Engineer: The target is the SPOR domain-containing protein from Pigmentiphaga humi.

Target sequence: MKKLVQTALVALGLSVAMACQAAETPEPGQRMSPEQLAQWGQLRSYTAGSSRLRVLPVPPADGEGVLLLSSQDVVGLSRNEVLVVGASEDQVRAAASVPAPVSVQYMAPTGSALLRYAEFGQAVAALKALKTNLPGATVRLPVQWEKTPVPR

Starting minibinder: SLIKIIRKYIRQFLFFIYKLKNSINFDDDDGAPPPGPLSPKELRKLRSIIKKLFRKFMNFLYELILEYLAAQ

Here is the predicted structure of the unmutated complex.
């Protein structure tokens, strides 16, 4: 009895694990089919002008950031970052207090900054707040829409 | 060594430029379709910003090299 039950539980566990591992993690640049998208139902979305970004429930392969879908169902990768150009370090750090970034990398030679956030929703909120608080600066949200470039 | 330091700064700068070129703006921008070229208006804005950053970066490298040579 015990050995048969334990064997059955192990077999069921392995079958579930194999089924989960059989699902491919989407990669940046991939276009998703309606069949692939149907498995997730309604996705959380963010609107930018006439465009719509949806957040996939599957994390990136390396576990950092989020996978996004464009209005054309192409996968993008965000590391939950916001970049700022044309502000001093003091201005960036003062303006970035809500929501608070996990890290701030300031590049003094070019007057530019890269801010990282814990969650994508925080990065989007920060993008909007930084535009208001630093109106003379360029504030944008990086998204990788193609496979990661290989450095030469 | 100076070469390793310069290589590190160049890598950082190129990564930042890559991220800037592949960035979106939620402010009344049409939200350019991800796998496609930016609009002509956005390309002009980005090109101007990148050109300014490149000048600042090259001037920084020049000053860094001069400081290193003066310290030898």
């Amino acid at each position: 009895m015990k050995k048969l039950v334990q064997t059955a539980l192990v077999a069921l566990g392995l079958s579930v694990a194999m089924a989960c591992q059989a699902a491919e993690t989407p990669e940046p640049g991939q276009r998703m089919s309606p069949e692939q998208l149907a498995q997730w139902g309604q996705l959380r979305s963010y609107t930018a002008g006439s465009s719509r970004l949806r957040v996939l429930p599957v994390p990136p392969a390396d576990g950092e950031g989020v996978l996004l879908l464009s209005s054309q169902d192409v996968v993008g990768l965000s590391r939950n970052e916001v970049l700022v150009v044309g502000a001093s370090e003091d201005q960036v750090r003062a303006a970035a207090s809500v929501p608070a970034p996990v890290s701030v990398q300031y590049m003094a030679p070019t007057g530019s900054a890269l801010l990282r956030y814990a969650e994508f929703g925080q990065a989007v909120a920060a993008l909007k707040a930084l535009k208001t608080n630093l109106p003379g600066a360029t504030v944008r949200l990086p998204v990788q829409w193609e496979k990661t470039p290989v450095p030469r | 060594s100076l070469i390793k330091i310069i290589r590190k700064y160049i890598r950082q700068f190129l990564f930042f430029i890559y991220k800037l070129k592949n960035s979106i703006n939620f402010d009344d921008d049409d939200g350019a379709p991800p796998p496609g070229p930016l609009s002509p208006k956005e390309l002009r804005k980005l090109r101007s910003i990148i050109k300014k950053l490149f000048r600042k970066f090259m001037n920084f490298l020049y000053e860094l090299i001069l400081e290193y040579l003066a310290a030898q």

Analyst: Every structure and binding outcome here is computed, not measured.

Engineer: The first step changes the binder's Asp27 to Trp and Glu42 to Ala. Is predicted binding worse?

Analyst: Yes, worse. Trp27 trades target Lys131 for Ala48 and Leu141, while Ala42 gives up a salt bridge to target Arg140. The binder shifts, breaking its Ile24 backbone bond to target Leu141. The starting design remains the template.

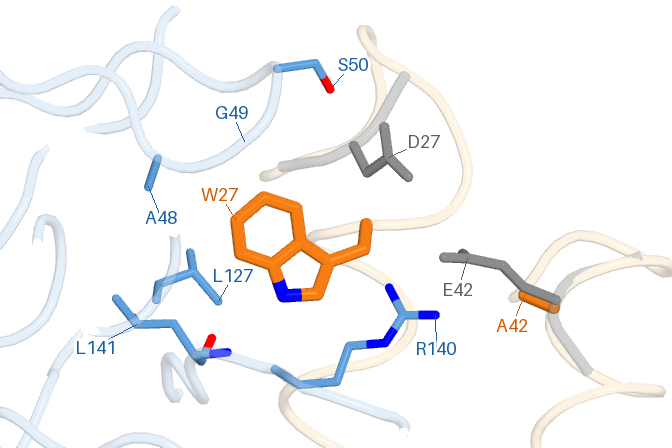
Asp27 to Trp and Glu42 to Ala near target Ala48, Arg140 and Leu141, with old side chains gray, new ones orange and target residues blue. Only one of the repeated predictions is pictured each time, with dashes for its possible hydrogen bonds; some don't hold up in repeat predictions, and the text doesn't count them.

Engineer: I need a binder at least as good as the template. Does Lys19 to Met with Asn25 to Gln clear that bar?

Analyst: No, it is predicted to fall short. Met19, in the first helix, still lies against target Leu114 and Pro142 but cannot form the salt bridge to Glu81. In the loop, Gln25 touches target Lys131 without the former hydrogen bond. Either lost polar link could matter.

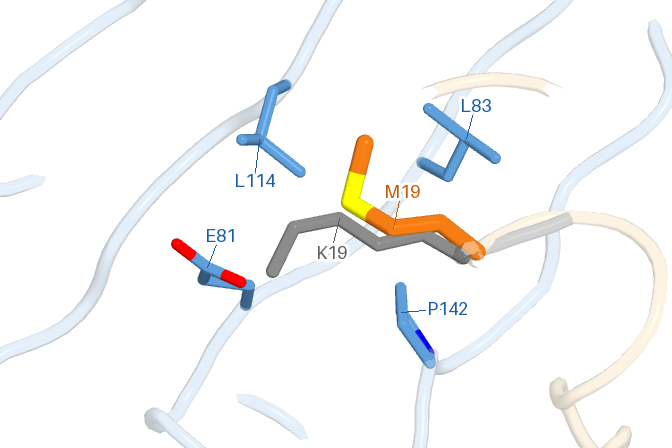
Lys19 to Met beside target Glu81, Leu114 and Pro142.

Engineer: What happens if we go with Leu53 to Asp and Lys56 to His?

Analyst: Predicted binding gets much weaker. In the second helix, Leu53 rests on target Val85 and Thr110, and Lys56 on Thr110. Both replacements only graze the target, and a carboxylate probably suits that largely nonpolar patch poorly.

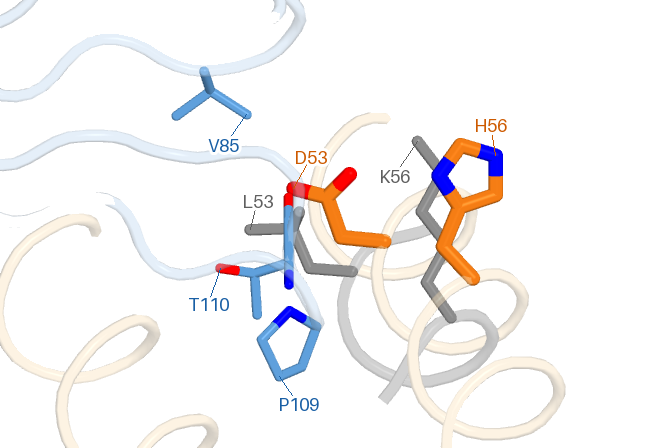
Leu53 to Asp and Lys56 to His near target Val85, Pro109 and Thr110.

Engineer: Is Asp29 to Ser with Pro34 to Arg an upgrade?

Analyst: No, a predicted downgrade. These loop residues gain backbone hydrogen bonds to target Lys131 and Trp145, respectively. But the binder moves, and its Ser23 loses a hydrogen bond to target Arg140, so the new links may come at the expense of existing ones.

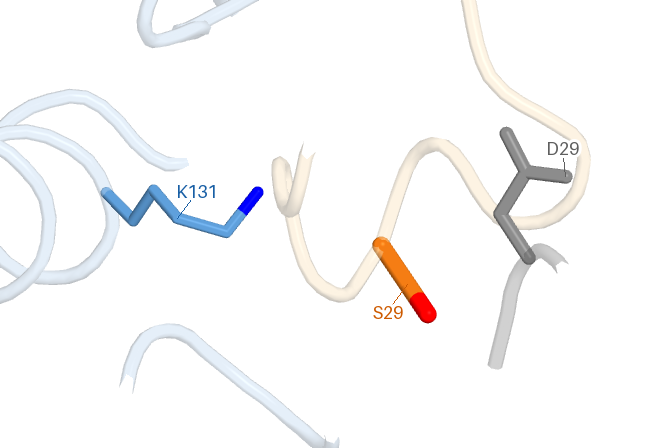
Asp29 to Ser near target Lys131.

Engineer: Would Phe16 to Tyr with Pro34 to Leu outcompete the template?

Analyst: Plausibly not; they look evenly matched in the predictions. Tyr16, in the first helix, keeps target Leu83, Met107 and Ser112 and swaps Val85 for Leu114, so another aromatic ring seems to fit. Leu34 adds a backbone hydrogen bond to target Ser70. The template stays.

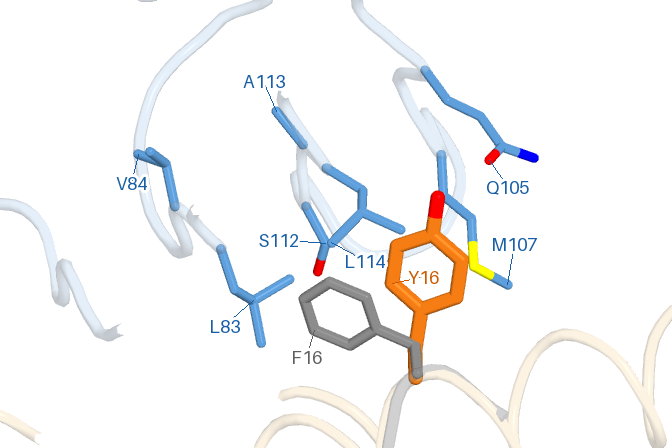
Phe16 to Tyr among target Leu83, Met107, Ser112 and Leu114.

Engineer: Do Leu20 to Arg and Asp30 to Glu make this a weaker binder?

Analyst: Yes, far weaker by prediction, with no reliable placement on the target. Leu20 normally meets target Leu83, while Asp30 just brushes Ser50 and Ser51. I suspect the charge introduced at a hydrophobic contact, though there are no trustworthy new contacts to check.

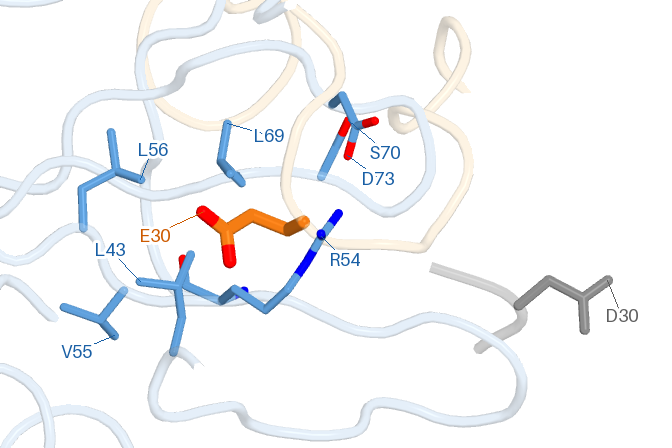
Asp30 to Glu, overlaid on the template's pose, with target Arg54, Leu56 and Asp73.

Engineer: Is the variant with Ile49 to Ala and Phe57 to Tyr going to bind worse?

Analyst: Yes, far worse in the model, and again its position is uncertain. In the template, these second-helix residues touch target Thr138 and Thr110, respectively. Alanine removes nonpolar bulk and tyrosine adds a hydroxyl, but I can't separate their effects.

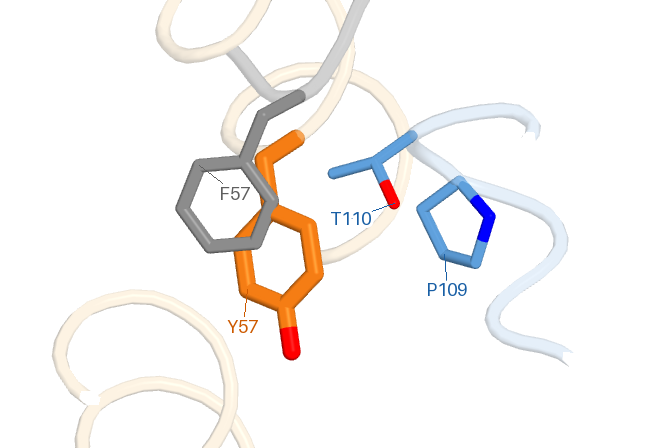
Phe57 to Tyr near target Pro109 and Thr110.

Engineer: Does Phe16 to Met with Phe60 to Leu at least match the template?

Analyst: No, it is predicted to fall far short. Met16 leaves the patch of target Leu83, Val85, Met107 and Ser112 for Thr110, whereas Leu60 still reaches target Pro109. That suggests the ring at 16 is the greater loss.

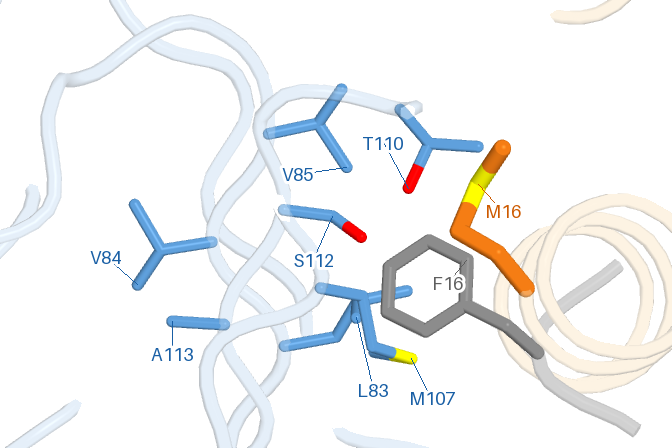
Phe16 to Met near target Leu83, Val85, Met107 and Thr110.

Engineer: What happens with Gly31 to Ala and Leu53 to Phe?

Analyst: Modelled binding weakens. Ala31 touches target Ala48 and Ser51 but loses glycine's backbone bond to Ser51. Phe53 keeps target Val85 and Thr110. The binder shifts, perhaps to accommodate the extra bulk, and its Ser23 and Ile24 lose hydrogen bonds to target Arg140 and Leu141.

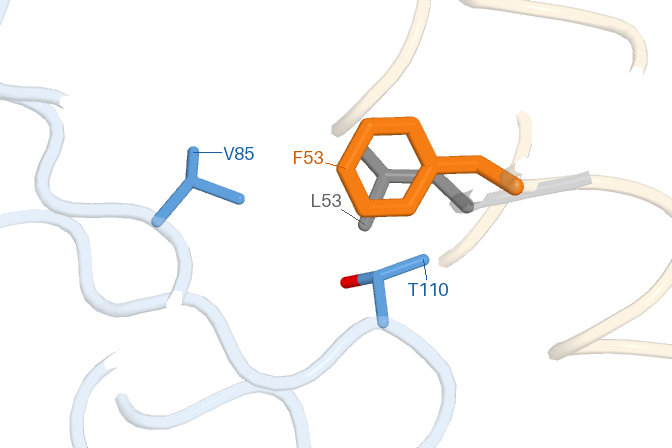
Leu53 to Phe beside target Val85 and Thr110.

Engineer: Is Lys19 to Tyr with Asn22 to Asp an upgrade?

Analyst: No, a large predicted downgrade. Tyr19 replaces the salt bridge to target Glu81 with a hydrogen bond. Asp22, at the first helix's end, keeps the backbone bond to target Val143. Removing a positive charge and adding a negative one may both hurt near Glu81.

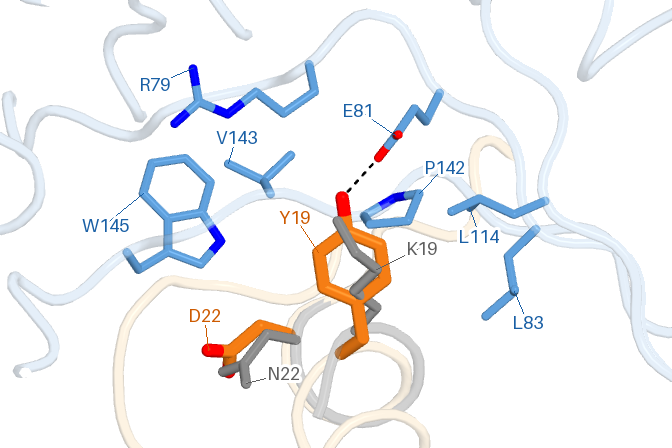
Lys19 to Tyr and Asn22 to Asp near target Glu81, Pro142 and Val143.

Engineer: Would Lys19 to Gly with Asn22 to His outcompete the template?

Analyst: No, it is expected to lose heavily. His22 preserves the backbone bond to target Val143, but Gly19 has no side chain to reach target Glu81 or cover Leu114. Glycine may also loosen the helix.

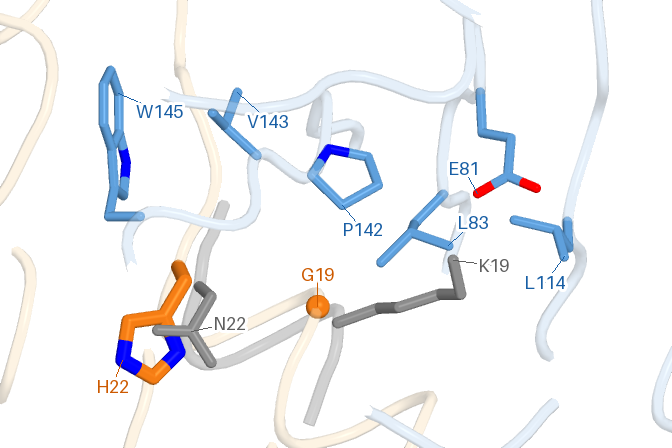
Lys19 to Gly and Asn22 to His near target Glu81, Leu114 and Val143.

Engineer: Do Asn25 to Asp and Phe57 to Leu weaken the binder?

Analyst: No, it is predicted to be stronger. Asp25 turns the hydrogen bond with target Lys131 into a salt bridge, while Leu57 only skims target Thr110 and Met107. Charge pairing is the likelier explanation, though neither mutation appears alone. Both go into the new template.

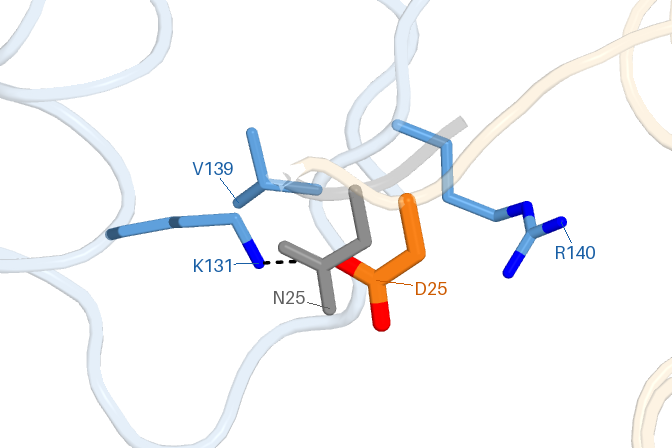
Asn25 to Asp near target Lys131 and Arg140.

Engineer: Will Leu20 to Tyr with Pro37 to Trp bind worse than that?

Analyst: Yes, far worse in the prediction. Tyr20 extends beyond target Leu83 to Val85, Thr138 and Arg140, but binder Phe13 and Phe16 lose target Met107. In the loop, Trp37 drops proline's contact with target Trp145. The ring at 20 may crowd the interface despite touching more of it.

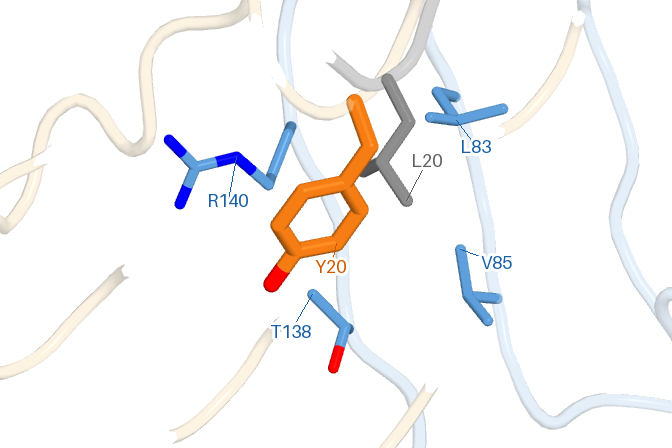
Leu20 to Tyr among target Leu83, Val85, Thr138 and Arg140.

Engineer: Does Phe15 to Arg with Leu38 to Arg clear the template's bar?

Analyst: Yes, it is predicted to surpass it. The direct contacts don't explain why: Arg15, in the first helix, gives up target Leu114 and hardly meets Gln105, Val150 and Pro151, while loop residue Arg38 sits near the like-charged target Arg140. Gains elsewhere may help, as binder Phe16 recovers target Val85 and binder Phe26 forms a backbone bond with target Gly49. Both mutations join the template.

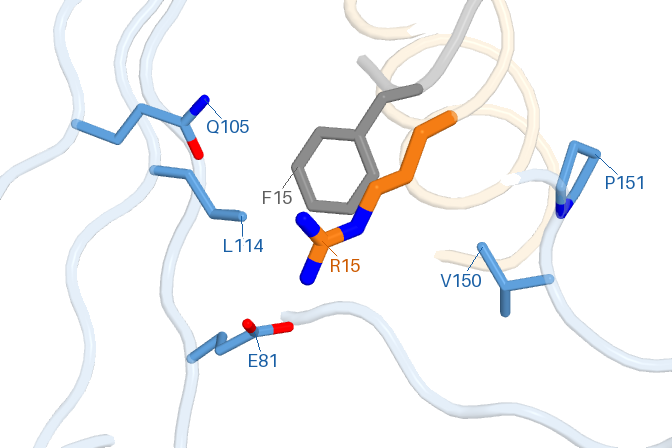
Phe15 to Arg near target Gln105, Leu114, Val150 and Pro151.

Engineer: What happens if we take Asp30 to Glu and Leu53 to Asn?

Analyst: Predicted binding gets weaker. Position 30 has no lasting contact either way. Asn53 keeps target Thr110 but loses Val85, which suggests that a polar side chain suits this spot poorly even without a charge.

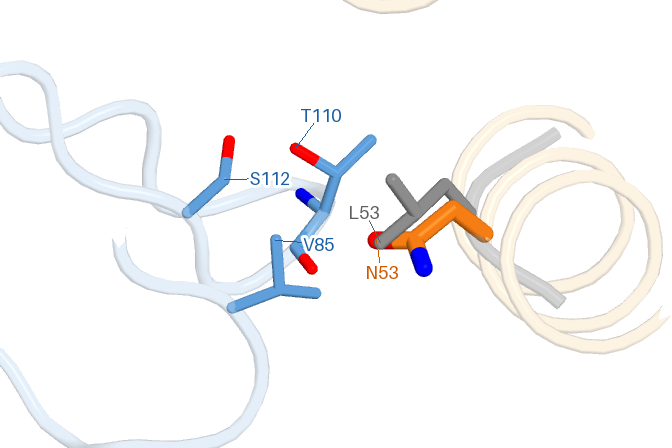
Leu53 to Asn near target Val85, Thr110 and Ser112.

Engineer: Is Asp30 to Glu with Gly31 to Pro an upgrade?

Analyst: No, a predicted sideways move, so the template stays. Glu30 remains free, and Pro31, replacing a glycine now out of contact, brushes target Ser50 and Ser51. Glu30 looks tolerated, pointing toward Arg20 and Asn53 as the trouble in its earlier pairings.

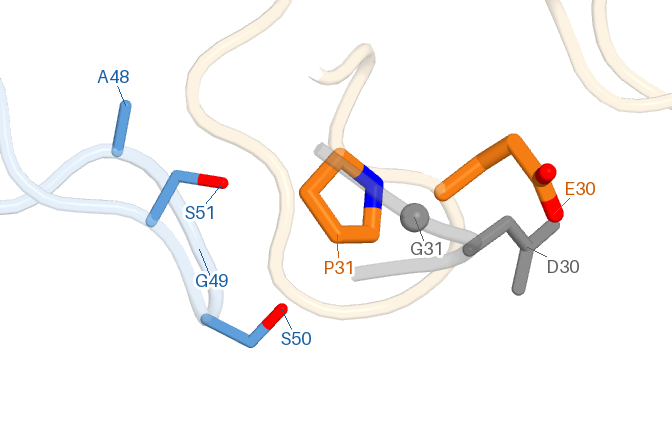
Gly31 to Pro and Asp30 to Glu near target Gly49, Ser50 and Ser51.

Engineer: Would Phe16 to Val with Asn22 to Val outcompete the template?

Analyst: No, by prediction it would plausibly lose. Val16 retains target Met107 and Ser112 but no longer reaches Leu83 or Val85. Val22 keeps its backbone bond and adds packing against target Pro142 and Val143, apparently too little to make up for the missing ring.

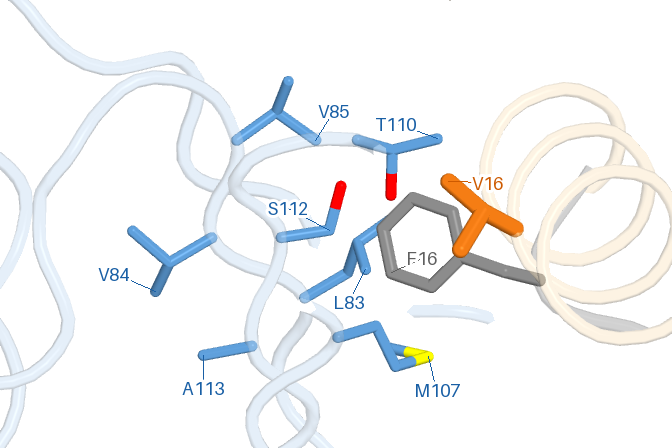
Phe16 to Val near target Leu83, Val85, Met107 and Ser112.

Engineer: Do Lys19 to Arg and Pro34 to Glu make it weaker?

Analyst: No, predicted binding is about unchanged, and the template stays. Arg19 preserves the salt bridge to target Glu81 and the packing on Leu114 and Pro142, though it nears the positive Arg116. Glu34 exchanges target Trp145 for hydrogen bonds to Ser70 and Ser71. A long, positive side chain seems to be what position 19 needs.

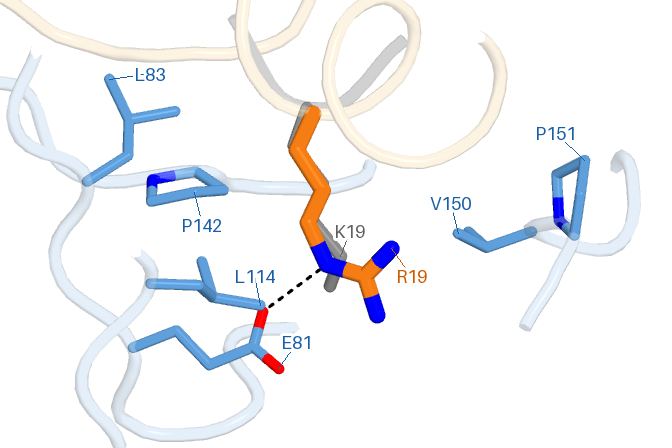
Lys19 to Arg beside target Glu81, Leu114 and Pro142.

Engineer: Is the variant with Ile24 to Thr and Phe60 to Trp going to bind worse?

Analyst: Yes, worse in the model. Thr24 keeps the backbone bond to target Leu141 but loses Val143, and nearby binder Phe26 loses target Thr47 and Val124. Trp60 still meets target Pro109. Thinner nonpolar packing along the loop is a plausible cause.

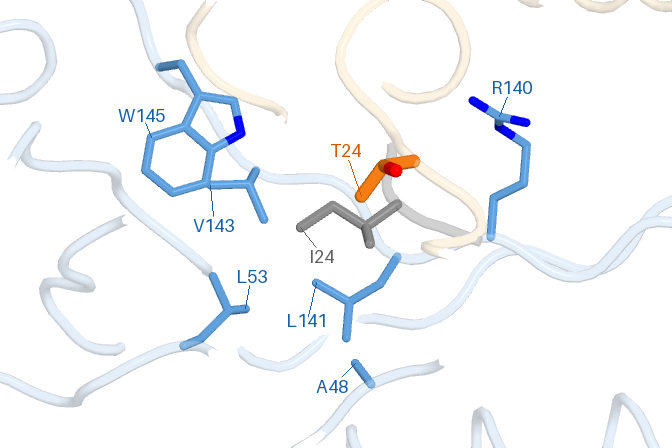
Ile24 to Thr near target Leu141, Val143 and Trp145.

Engineer: Which design comes out best, and what does this target want?

Analyst: The best carries Phe15 to Arg, Asn25 to Asp, Leu38 to Arg and Phe57 to Leu. It is predicted to bind far better than the start, with a confidently modelled interface.

Final sequence: SLIKIIRKYIRQFLRFIYKLKNSIDFDDDDGAPPPGPRSPKELRKLRSIIKKLFRKLMNFLYELILEYLAAQ

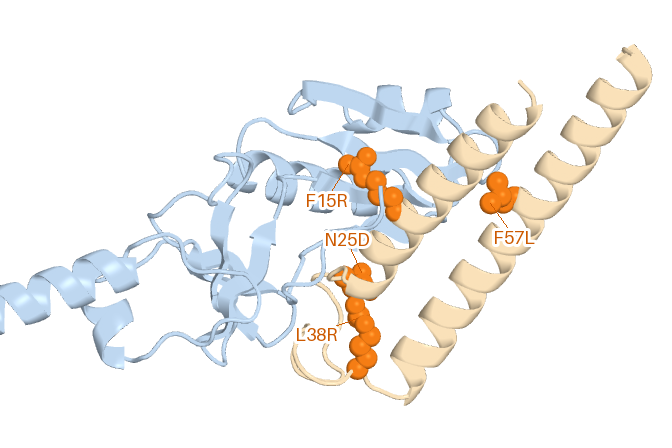
The final complex, with the target pale blue, the binder pale orange and the mutated side chains as orange spheres.

Analyst: Since the mutations come in pairs, individual preferences are inferences. In the binder's first helix, the predictions favor an aromatic ring at 16 over target Leu83 and Met107, lysine or arginine at 19 for target Glu81, and leucine at 20. In the second, they favor leucine at 53 against target Val85 and Thr110.

Between the helices, they favor keeping binder residues 22 to 24 hydrogen-bonded along target Arg140 to Val143, with isoleucine at 24. Binder Phe26, never varied, sits among target Ala48, Leu53, Val124 and Leu127. Acidic residues at 25, 27 and 42 complement target Lys131 and Arg140, while positions 30 and 34 look more permissive.

The predictions argue against losing the ring at 16 or the charge at 19, against polar or bulkier residues at 20 and 53, and against adding contacts at the cost of the loop's existing hydrogen bonds.